Interviewer: The target is the [ribosomal protein bS18]-alanine N-acetyltransferase from Actinomycetota: MIITHARGTDLADILELERSGFEASEQWSEAAWAEELDSPDRCVLARLDRDARIIGVATFSCVEDVADLLRVVVHPEVRGHGVGASLVRAGLEWAAAVGAQRMLLEVRPDNEPAVALYRRLGFEPVTTRRDYYGPDRHALVMLRGLGGDDTWAVA

The starting design is a 90-residue minibinder: MKVRFASKREVLAYLLGRFEMFRAFSAARRELFPNSRRVTKGELEDLEENPDGSVTATFEGSVSDPSGTVYLTVTVTLDPDGTYDVEVSR

This is the structural model for those sequences.
Amino acid sequence: MIITHARGTDLADILELERSGFEASEQWSEAAWAEELDSPDRCVLARLDRDARIIGVATFSCVEDVADLLRVVVHPEVRGHGVGASLVRAGLEWAAAVGAQRMLLEVRPDNEPAVALYRRLGFEPVTTRRDYYGPDRHALVMLRGLGGDDTWAVA
Amino acid sequence: MKVRFASKREVLAYLLGRFEMFRAFSAARRELFPNSRRVTKGELEDLEENPDGSVTATFEGSVSDPSGTVYLTVTVTLDPDGTYDVEVSR
């Protein structure tokens, strides 16, 4: 199985994966995915199966020295098989290569599997964004350093 | 603007502010200039610890296309209890 950079020609396949992985109200639109694929400050990674079908996608941004994990979509049939972890690891490598010093993400605190996965990948909880998902529904913000000795240093 | 930080809380507020600035400017560009290429510039304008123990980071910048420019201010306030809020103004 291979991880590669997704391209504009992958848009239709990414939208099909999006529909398989999320309820309609949670799906990113065609316009949102098209923008991710066309943006120079984004990294969109796809994991392919042996038939070259996209079974997972993740998108990342990097502005100056701060990277962000923006979305991970994994086909339901291959969840729990390390696809999400492999995509995030590849994104961390990309972010370090382009000069990011750290990566941030947000996750629902009650999404215990995702929080556990991110902890195993070296992310630590650092704060909570109030009311991100609605009244009293906060987001947990997690942070990971990218190769320095001090995740808190800024240029 | 390069900033010398006095504490880990100031570093955290700065990092959260950059994160929230990026999100707010991207959303504003999509709303106001949907056919525009992404051109977002934001800079730290202020970073202070307040008397109540909170830390405030303020970022200012703009989104634009040939038809116009909209200026935005994004303010992150990190409270002593370890939570934060964001305010976006135009």

Where do they meet?

Designer: The binder's first helix lies across hydrophobic target residues such as Val63, Leu104 and Trp152, and pairs with charged ones such as Glu35, Glu106 and Arg129. Its fourth strand makes backbone hydrogen bonds along the target's Thr127 to Arg130. Every structure and effect on binding here is a computed prediction rather than a measurement.

Interviewer: What's the verdict on the binder's Val11 to Leu?

Designer: Neutral. Predicted binding is about the same. Either side chain rests against the target's Trp152 from the first helix, though the variant loses the contacts of binder Phe5 and Tyr14 with target Val154. The template, meaning the best design so far, keeps valine.

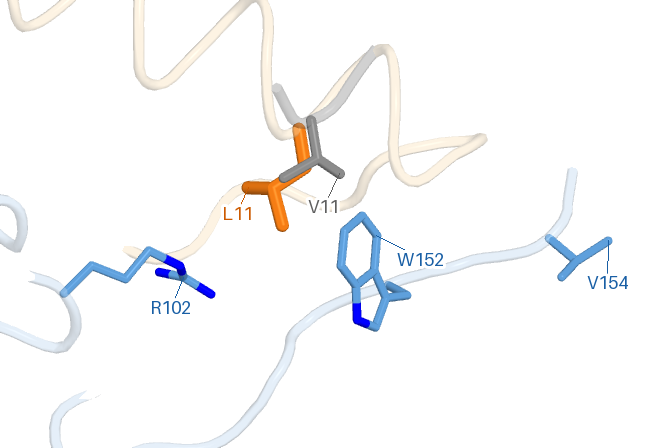
Binder Val11 to Leu, with the old side chain gray, the new one orange, and target Arg102, Trp152 and Val154 blue. Each close-up shows one of several predicted models, with close polar atoms joined by dashes; the text goes by what most predictions agree on, which may be fewer bonds.

Interviewer: Rate Leu78 to Thr: helps, hurts, or neutral?

Designer: Hurts, by the prediction, so leucine stays. It sits in the binder's third strand and only grazes target Thr127, yet the variant has no reliable placement on the target. That contact hardly explains the loss; perhaps leucine supports the binder's own fold.

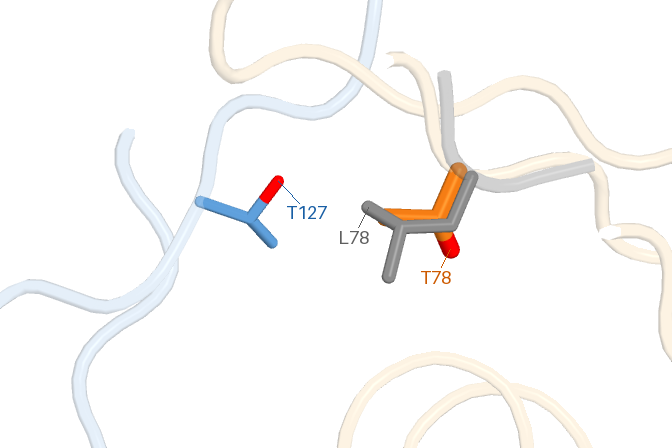
Binder Leu78 to Thr, shown with target Thr127.

Interviewer: How does the Tyr84 to Asp variant compare with the template?

Designer: It's predicted to bind worse and is set aside. In the fourth strand, Tyr84 lies against target Thr127, Thr128, Arg129 and Val141, while its backbone hydrogen-bonds to Thr128 and Arg130. With aspartate, the pose is uncertain. A short, charged side chain probably can't cover that surface, and aspartate generally suits strands poorly.

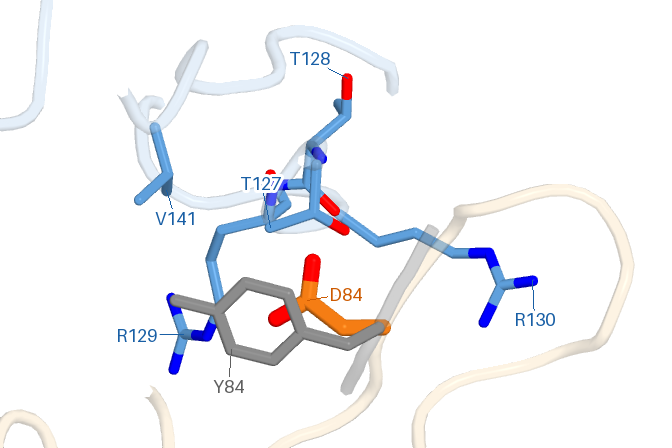
Binder Tyr84 to Asp, laid onto the template's pose beside target Thr127 to Arg130 and Val141.

Interviewer: Arg29 to Gly: keep or toss, binding-wise?

Designer: Either, as modelled binding barely moves. Glycine gives up this helix position's salt bridge to target Glu35, and binder Leu12 loses touch with target Trp152. The bridge seems dispensable, possibly because binder Arg30 also pairs with that glutamate. The template retains arginine.

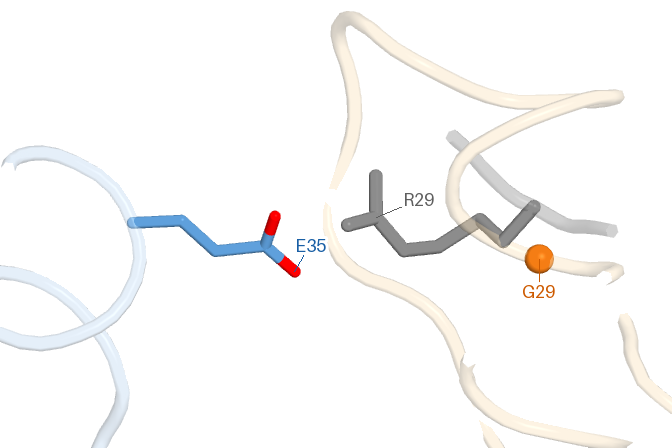
Binder Arg29 to Gly, shown with target Glu35.

Interviewer: What's the verdict on Asp81 to Glu?

Designer: Neutral, with predicted binding essentially unchanged. The aspartate, in a binder loop, forms a salt bridge with target Arg130, while the longer glutamate finds no lasting partner. Binder Thr83 also loses its hydrogen bond to that arginine, and binder Leu12 its contact with target Val126. None of these looks essential, and aspartate stays.

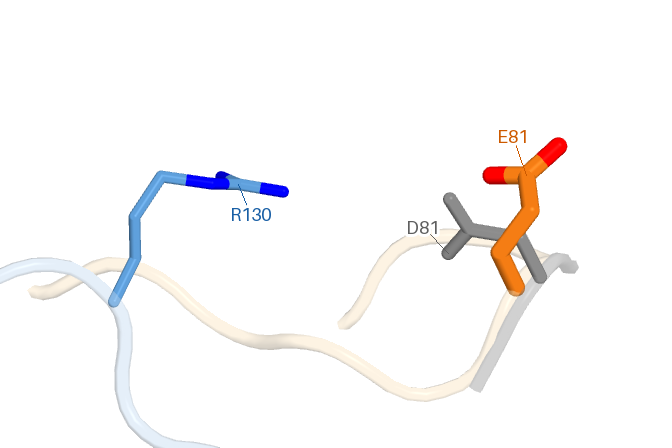
Binder Asp81 to Glu, shown with target Arg130.

Interviewer: Does Phe22 to Leu help, hurt, or make no difference?

Designer: It helps predicted binding and enters the template. Both side chains reach from the helix to target Val63, and binder Lys8 loses its contact with target Trp152, so the contacts don't explain the gain. The smaller leucine may simply fit more comfortably.

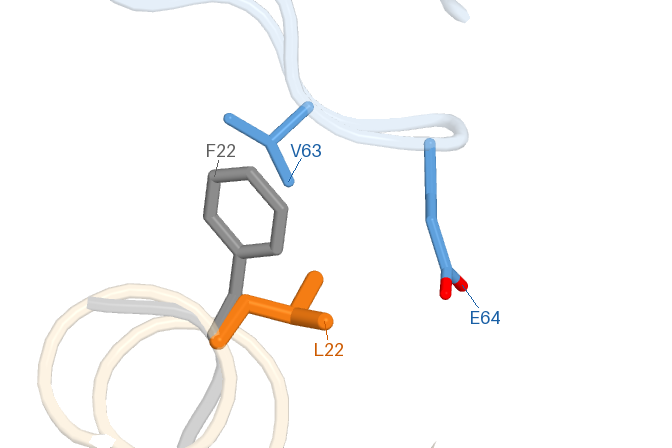
Binder Phe22 to Leu near target Val63 and Glu64, with the old binder laid onto the new pose.

Interviewer: Is the variant with Arg23 to Met and Asp85 to Glu better or worse than the template?

Designer: Worse, in the prediction, and neither edit is kept. In the template, Arg23 on the helix pairs with target Glu106, and Asp85 on the fourth strand with target Arg130. The variant settles into no clear pose. Methionine removes a charge and glutamate lengthens a side chain, so either could upset a salt bridge.

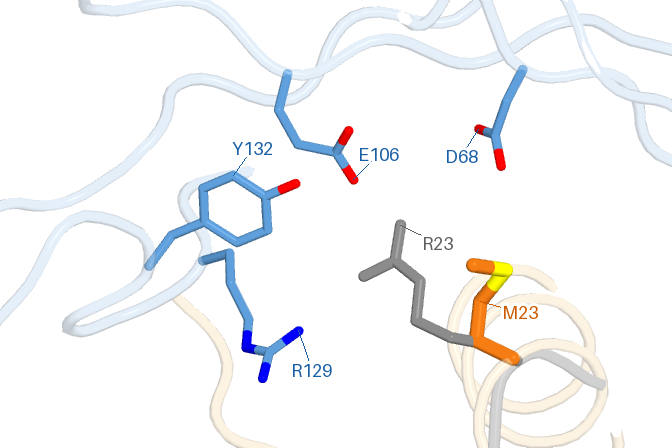
Binder Arg23 to Met, laid onto the template's pose beside target Asp68, Glu106, Arg129 and Tyr132.

Interviewer: Glu20 to Arg with Arg38 to Leu: keep or toss?

Designer: Toss; predicted binding worsens sharply, with no trustworthy pose. The helix's Glu20 forms a salt bridge with target Arg129, whereas Arg38, in a binder loop, has no steady partner on the target. Repulsion between arginines is a plausible cause, but this variant doesn't separate the edits.

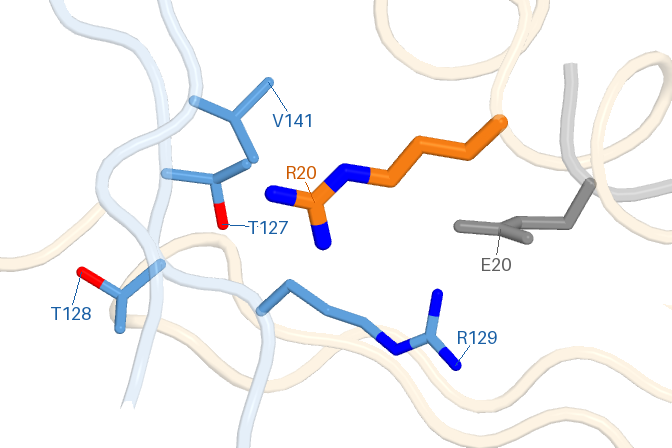
Binder Glu20 to Arg, laid onto the template's pose beside target Thr127, Thr128, Arg129 and Val141.

Interviewer: What's the verdict on Leu12 to Met with Leu16 to Asn?

Designer: Unfavourable, with far weaker binding expected, so both leucines stay. From the helix, Leu12 touches target Val126 and Leu16 touches target Thr127. The variant can't be placed with confidence. Polar asparagine might spoil the packing or the helix, and methionine might fit differently, but the blame can't be assigned.

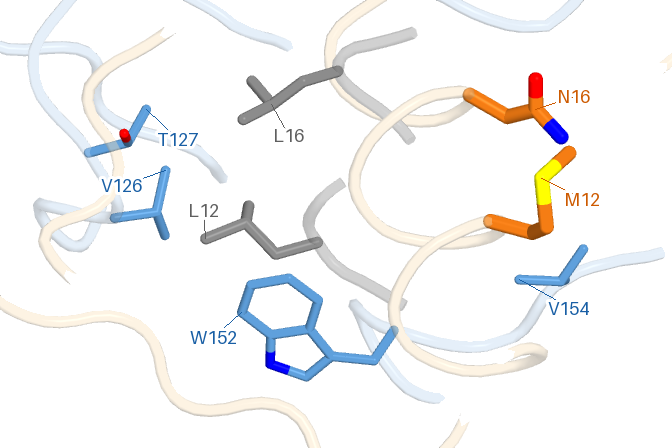
Binder Leu12 to Met and Leu16 to Asn, laid onto the template's pose beside target Val126, Thr127, Trp152 and Val154.

Interviewer: Rate Phe19 to Lys: helps, hurts, or neutral?

Designer: Helps, as computed, and lysine joins the template. Phenylalanine, on the helix, lies against target Val66, Asp68 and Leu104. Lysine instead makes salt bridges to target Asp68 and Glu106, and binder Lys8 regains target Trp152. This partly acidic patch seems better served by a long, positive side chain than by a ring.

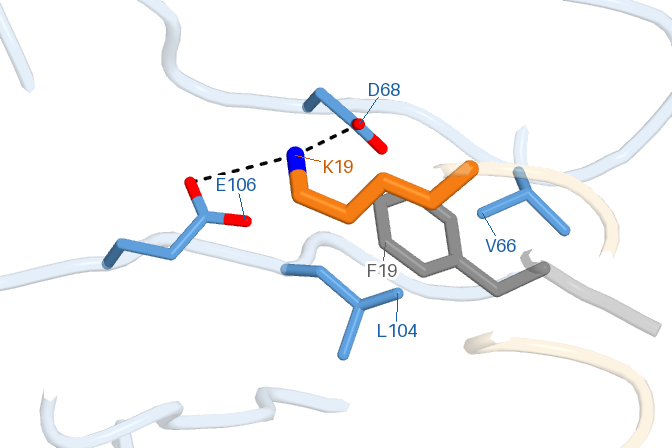
Binder Phe19 to Lys, shown with target Val66, Asp68, Leu104 and Glu106.

Interviewer: Is the Glu20 to Val variant better or worse than the template?

Designer: Far worse in predicted binding, so glutamate stays. Valine can't make the salt bridge to target Arg129, and no convincing pose emerges. Both variants that replace this glutamate fare very badly, suggesting the bridge matters despite the like charge of target Glu106 nearby.

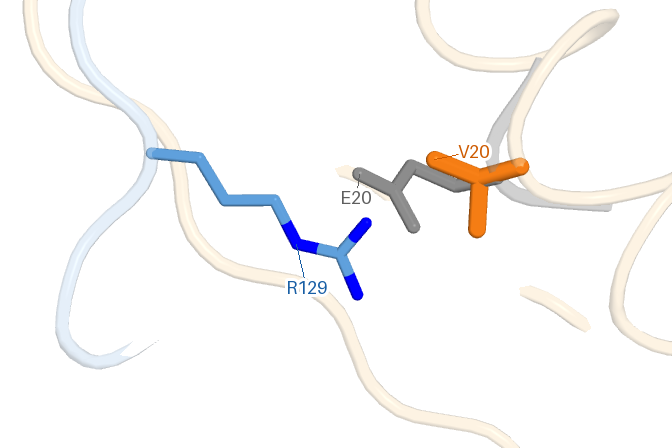
Binder Glu20 to Val, shown with target Arg129.

Interviewer: Tyr84 to Phe: keep or toss?

Designer: Toss; modelled binding falls steeply. Yet phenylalanine keeps the backbone hydrogen bonds and the packing on target Thr127 to Arg129, and adds Val141, so local contacts don't explain it. Farther away, binder Lys8 and Leu12 leave target Trp152 as binder Phe5 and Leu15 meet it, and Phe5 trades target Val154 for a backbone bond to Ala155. Since aspartate also loses here, tyrosine's hydroxyl-bearing ring may matter in some indirect way.

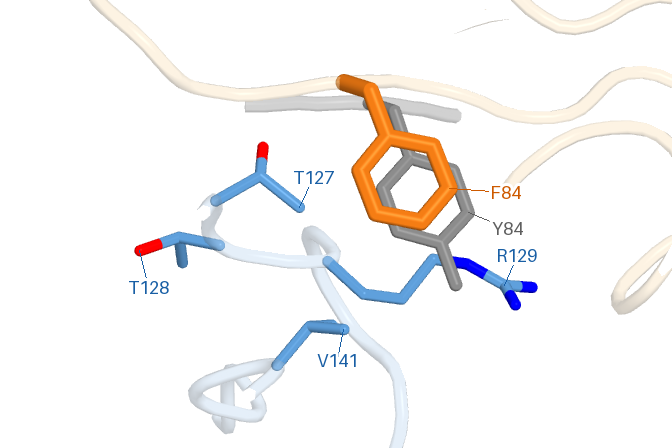
Binder Tyr84 to Phe, shown with target Thr127, Thr128, Arg129 and Val141.

Interviewer: What's the verdict on Arg18 to Phe with Arg30 to Lys?

Designer: Favourable: predicted binding improves, and both helix edits carry forward. Arg18 hydrogen-bonds to the backbone of target Val63, pairs with Glu64 and touches Val66; phenylalanine lies against all of them. Lys30 only brushes target Glu35, where arginine makes a salt bridge. Binder Tyr14 also leaves target Val154, and binder Glu43 nears the like-charged target Glu64. The ring's packing may outweigh those costs, though neither edit is isolated.

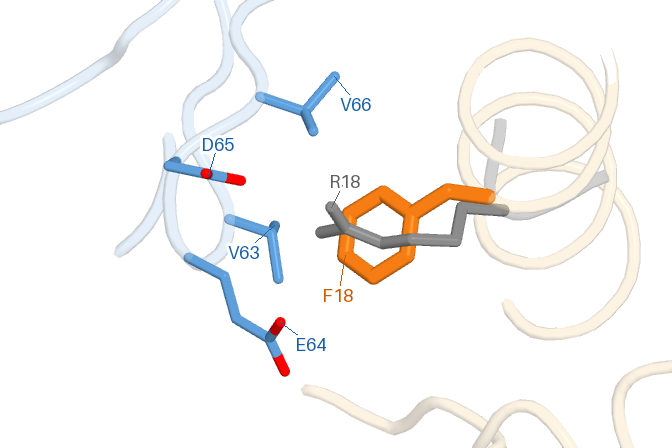
Binder Arg18 to Phe, shown with target Val63, Glu64, Asp65 and Val66.

Interviewer: Rate Val11 to Leu with Ser26 to Arg: helps, hurts, or neutral?

Designer: Helps, by the prediction, and the template takes both. Ser26, on the helix, has no stable target contact. Arginine reaches target Glu35, Glu36 and Asp41 with salt bridges and hydrogen-bonds to Ser39, despite lying against the positive Arg42. Leu11 keeps target Trp152 and adds Arg102. Elsewhere, binder Lys30 pairs with target Glu35 and binder Val39 meets target Val63, while binder Asp85 stops packing against target Arg130. Leu11 alone is neutral in the starting design, so Arg26 is the likelier contributor, although the background differs.

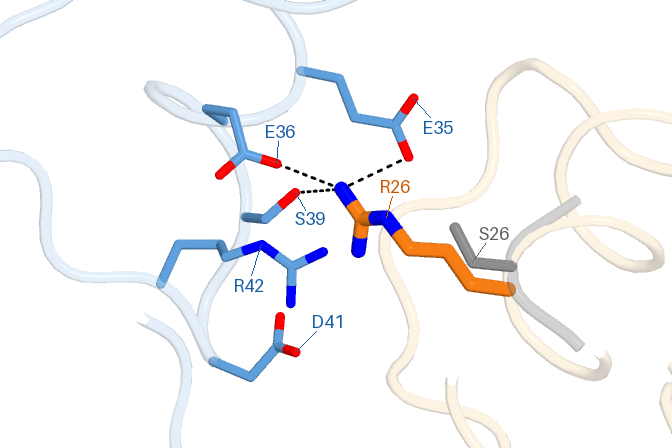
Binder Ser26 to Arg, shown with target Glu35, Glu36, Ser39, Asp41 and Arg42.

Interviewer: How does the Phe18 to Lys variant compare with the template?

Designer: It's expected to bind far worse, so phenylalanine stays. Lysine forms salt bridges with target Glu64 and Asp65 and still touches Val66, but gives up the ring's packing on Val63 and Glu64. Binder Val39 also loses target Val63, while binder Leu12 gains target Trp152. Covering this surface appears to matter more than matching its charges, which also fits the earlier move away from arginine.

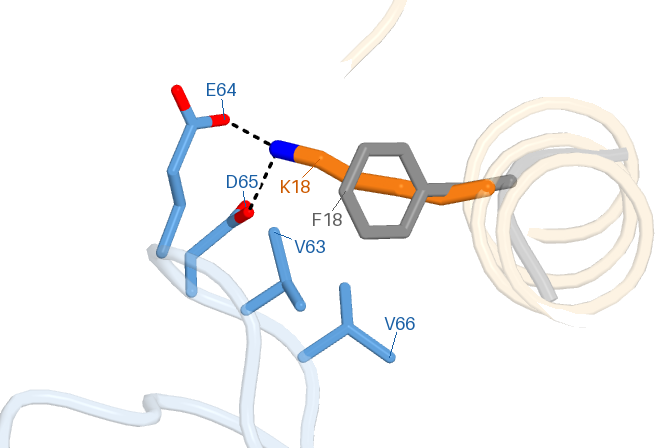
Binder Phe18 to Lys, shown with target Val63, Glu64, Asp65 and Val66.

Interviewer: Which design is best overall?

Designer: The one combining Val11 to Leu, Arg18 to Phe, Phe19 to Lys, Phe22 to Leu, Ser26 to Arg and Arg30 to Lys. It's predicted to bind far better than the start, with a confidently modelled interface. Its sequence is: MKVRFASKRELLAYLLGFKEMLRAFRAARKELFPNSRRVTKGELEDLEENPDGSVTATFEGSVSDPSGTVYLTVTVTLDPDGTYDVEVSR

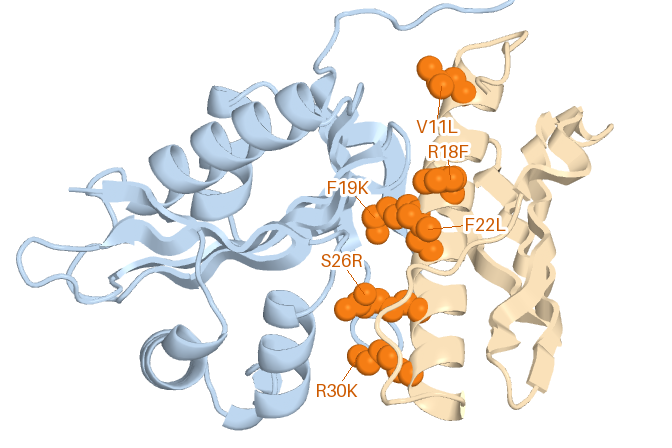
The whole final complex, with the target pale blue, the binder pale orange, and side chains that differ from the start as orange spheres.

Interviewer: What does this target want from a binder?

Designer: The predictions favour a helix that matches each patch it crosses. That means positive side chains at binder positions 19 and 23, near target Glu106, and at 26, facing target Glu35, Glu36 and Asp41, with glutamate at 20 for target Arg129. Around target Val63, they favour hydrophobic cover from phenylalanine at 18 and leucine at 22. Binder leucines 12 and 16 meet target Val126 and Thr127, while the fourth strand pairs with the target's backbone and carries tyrosine at 84.

On the binder, they argue against losing the negative charge at 20, putting lysine at 18, threonine at 78, or methionine and asparagine together at 12 and 16, and replacing Tyr84 even with phenylalanine. The salt bridges from positions 29 and 81 each look optional.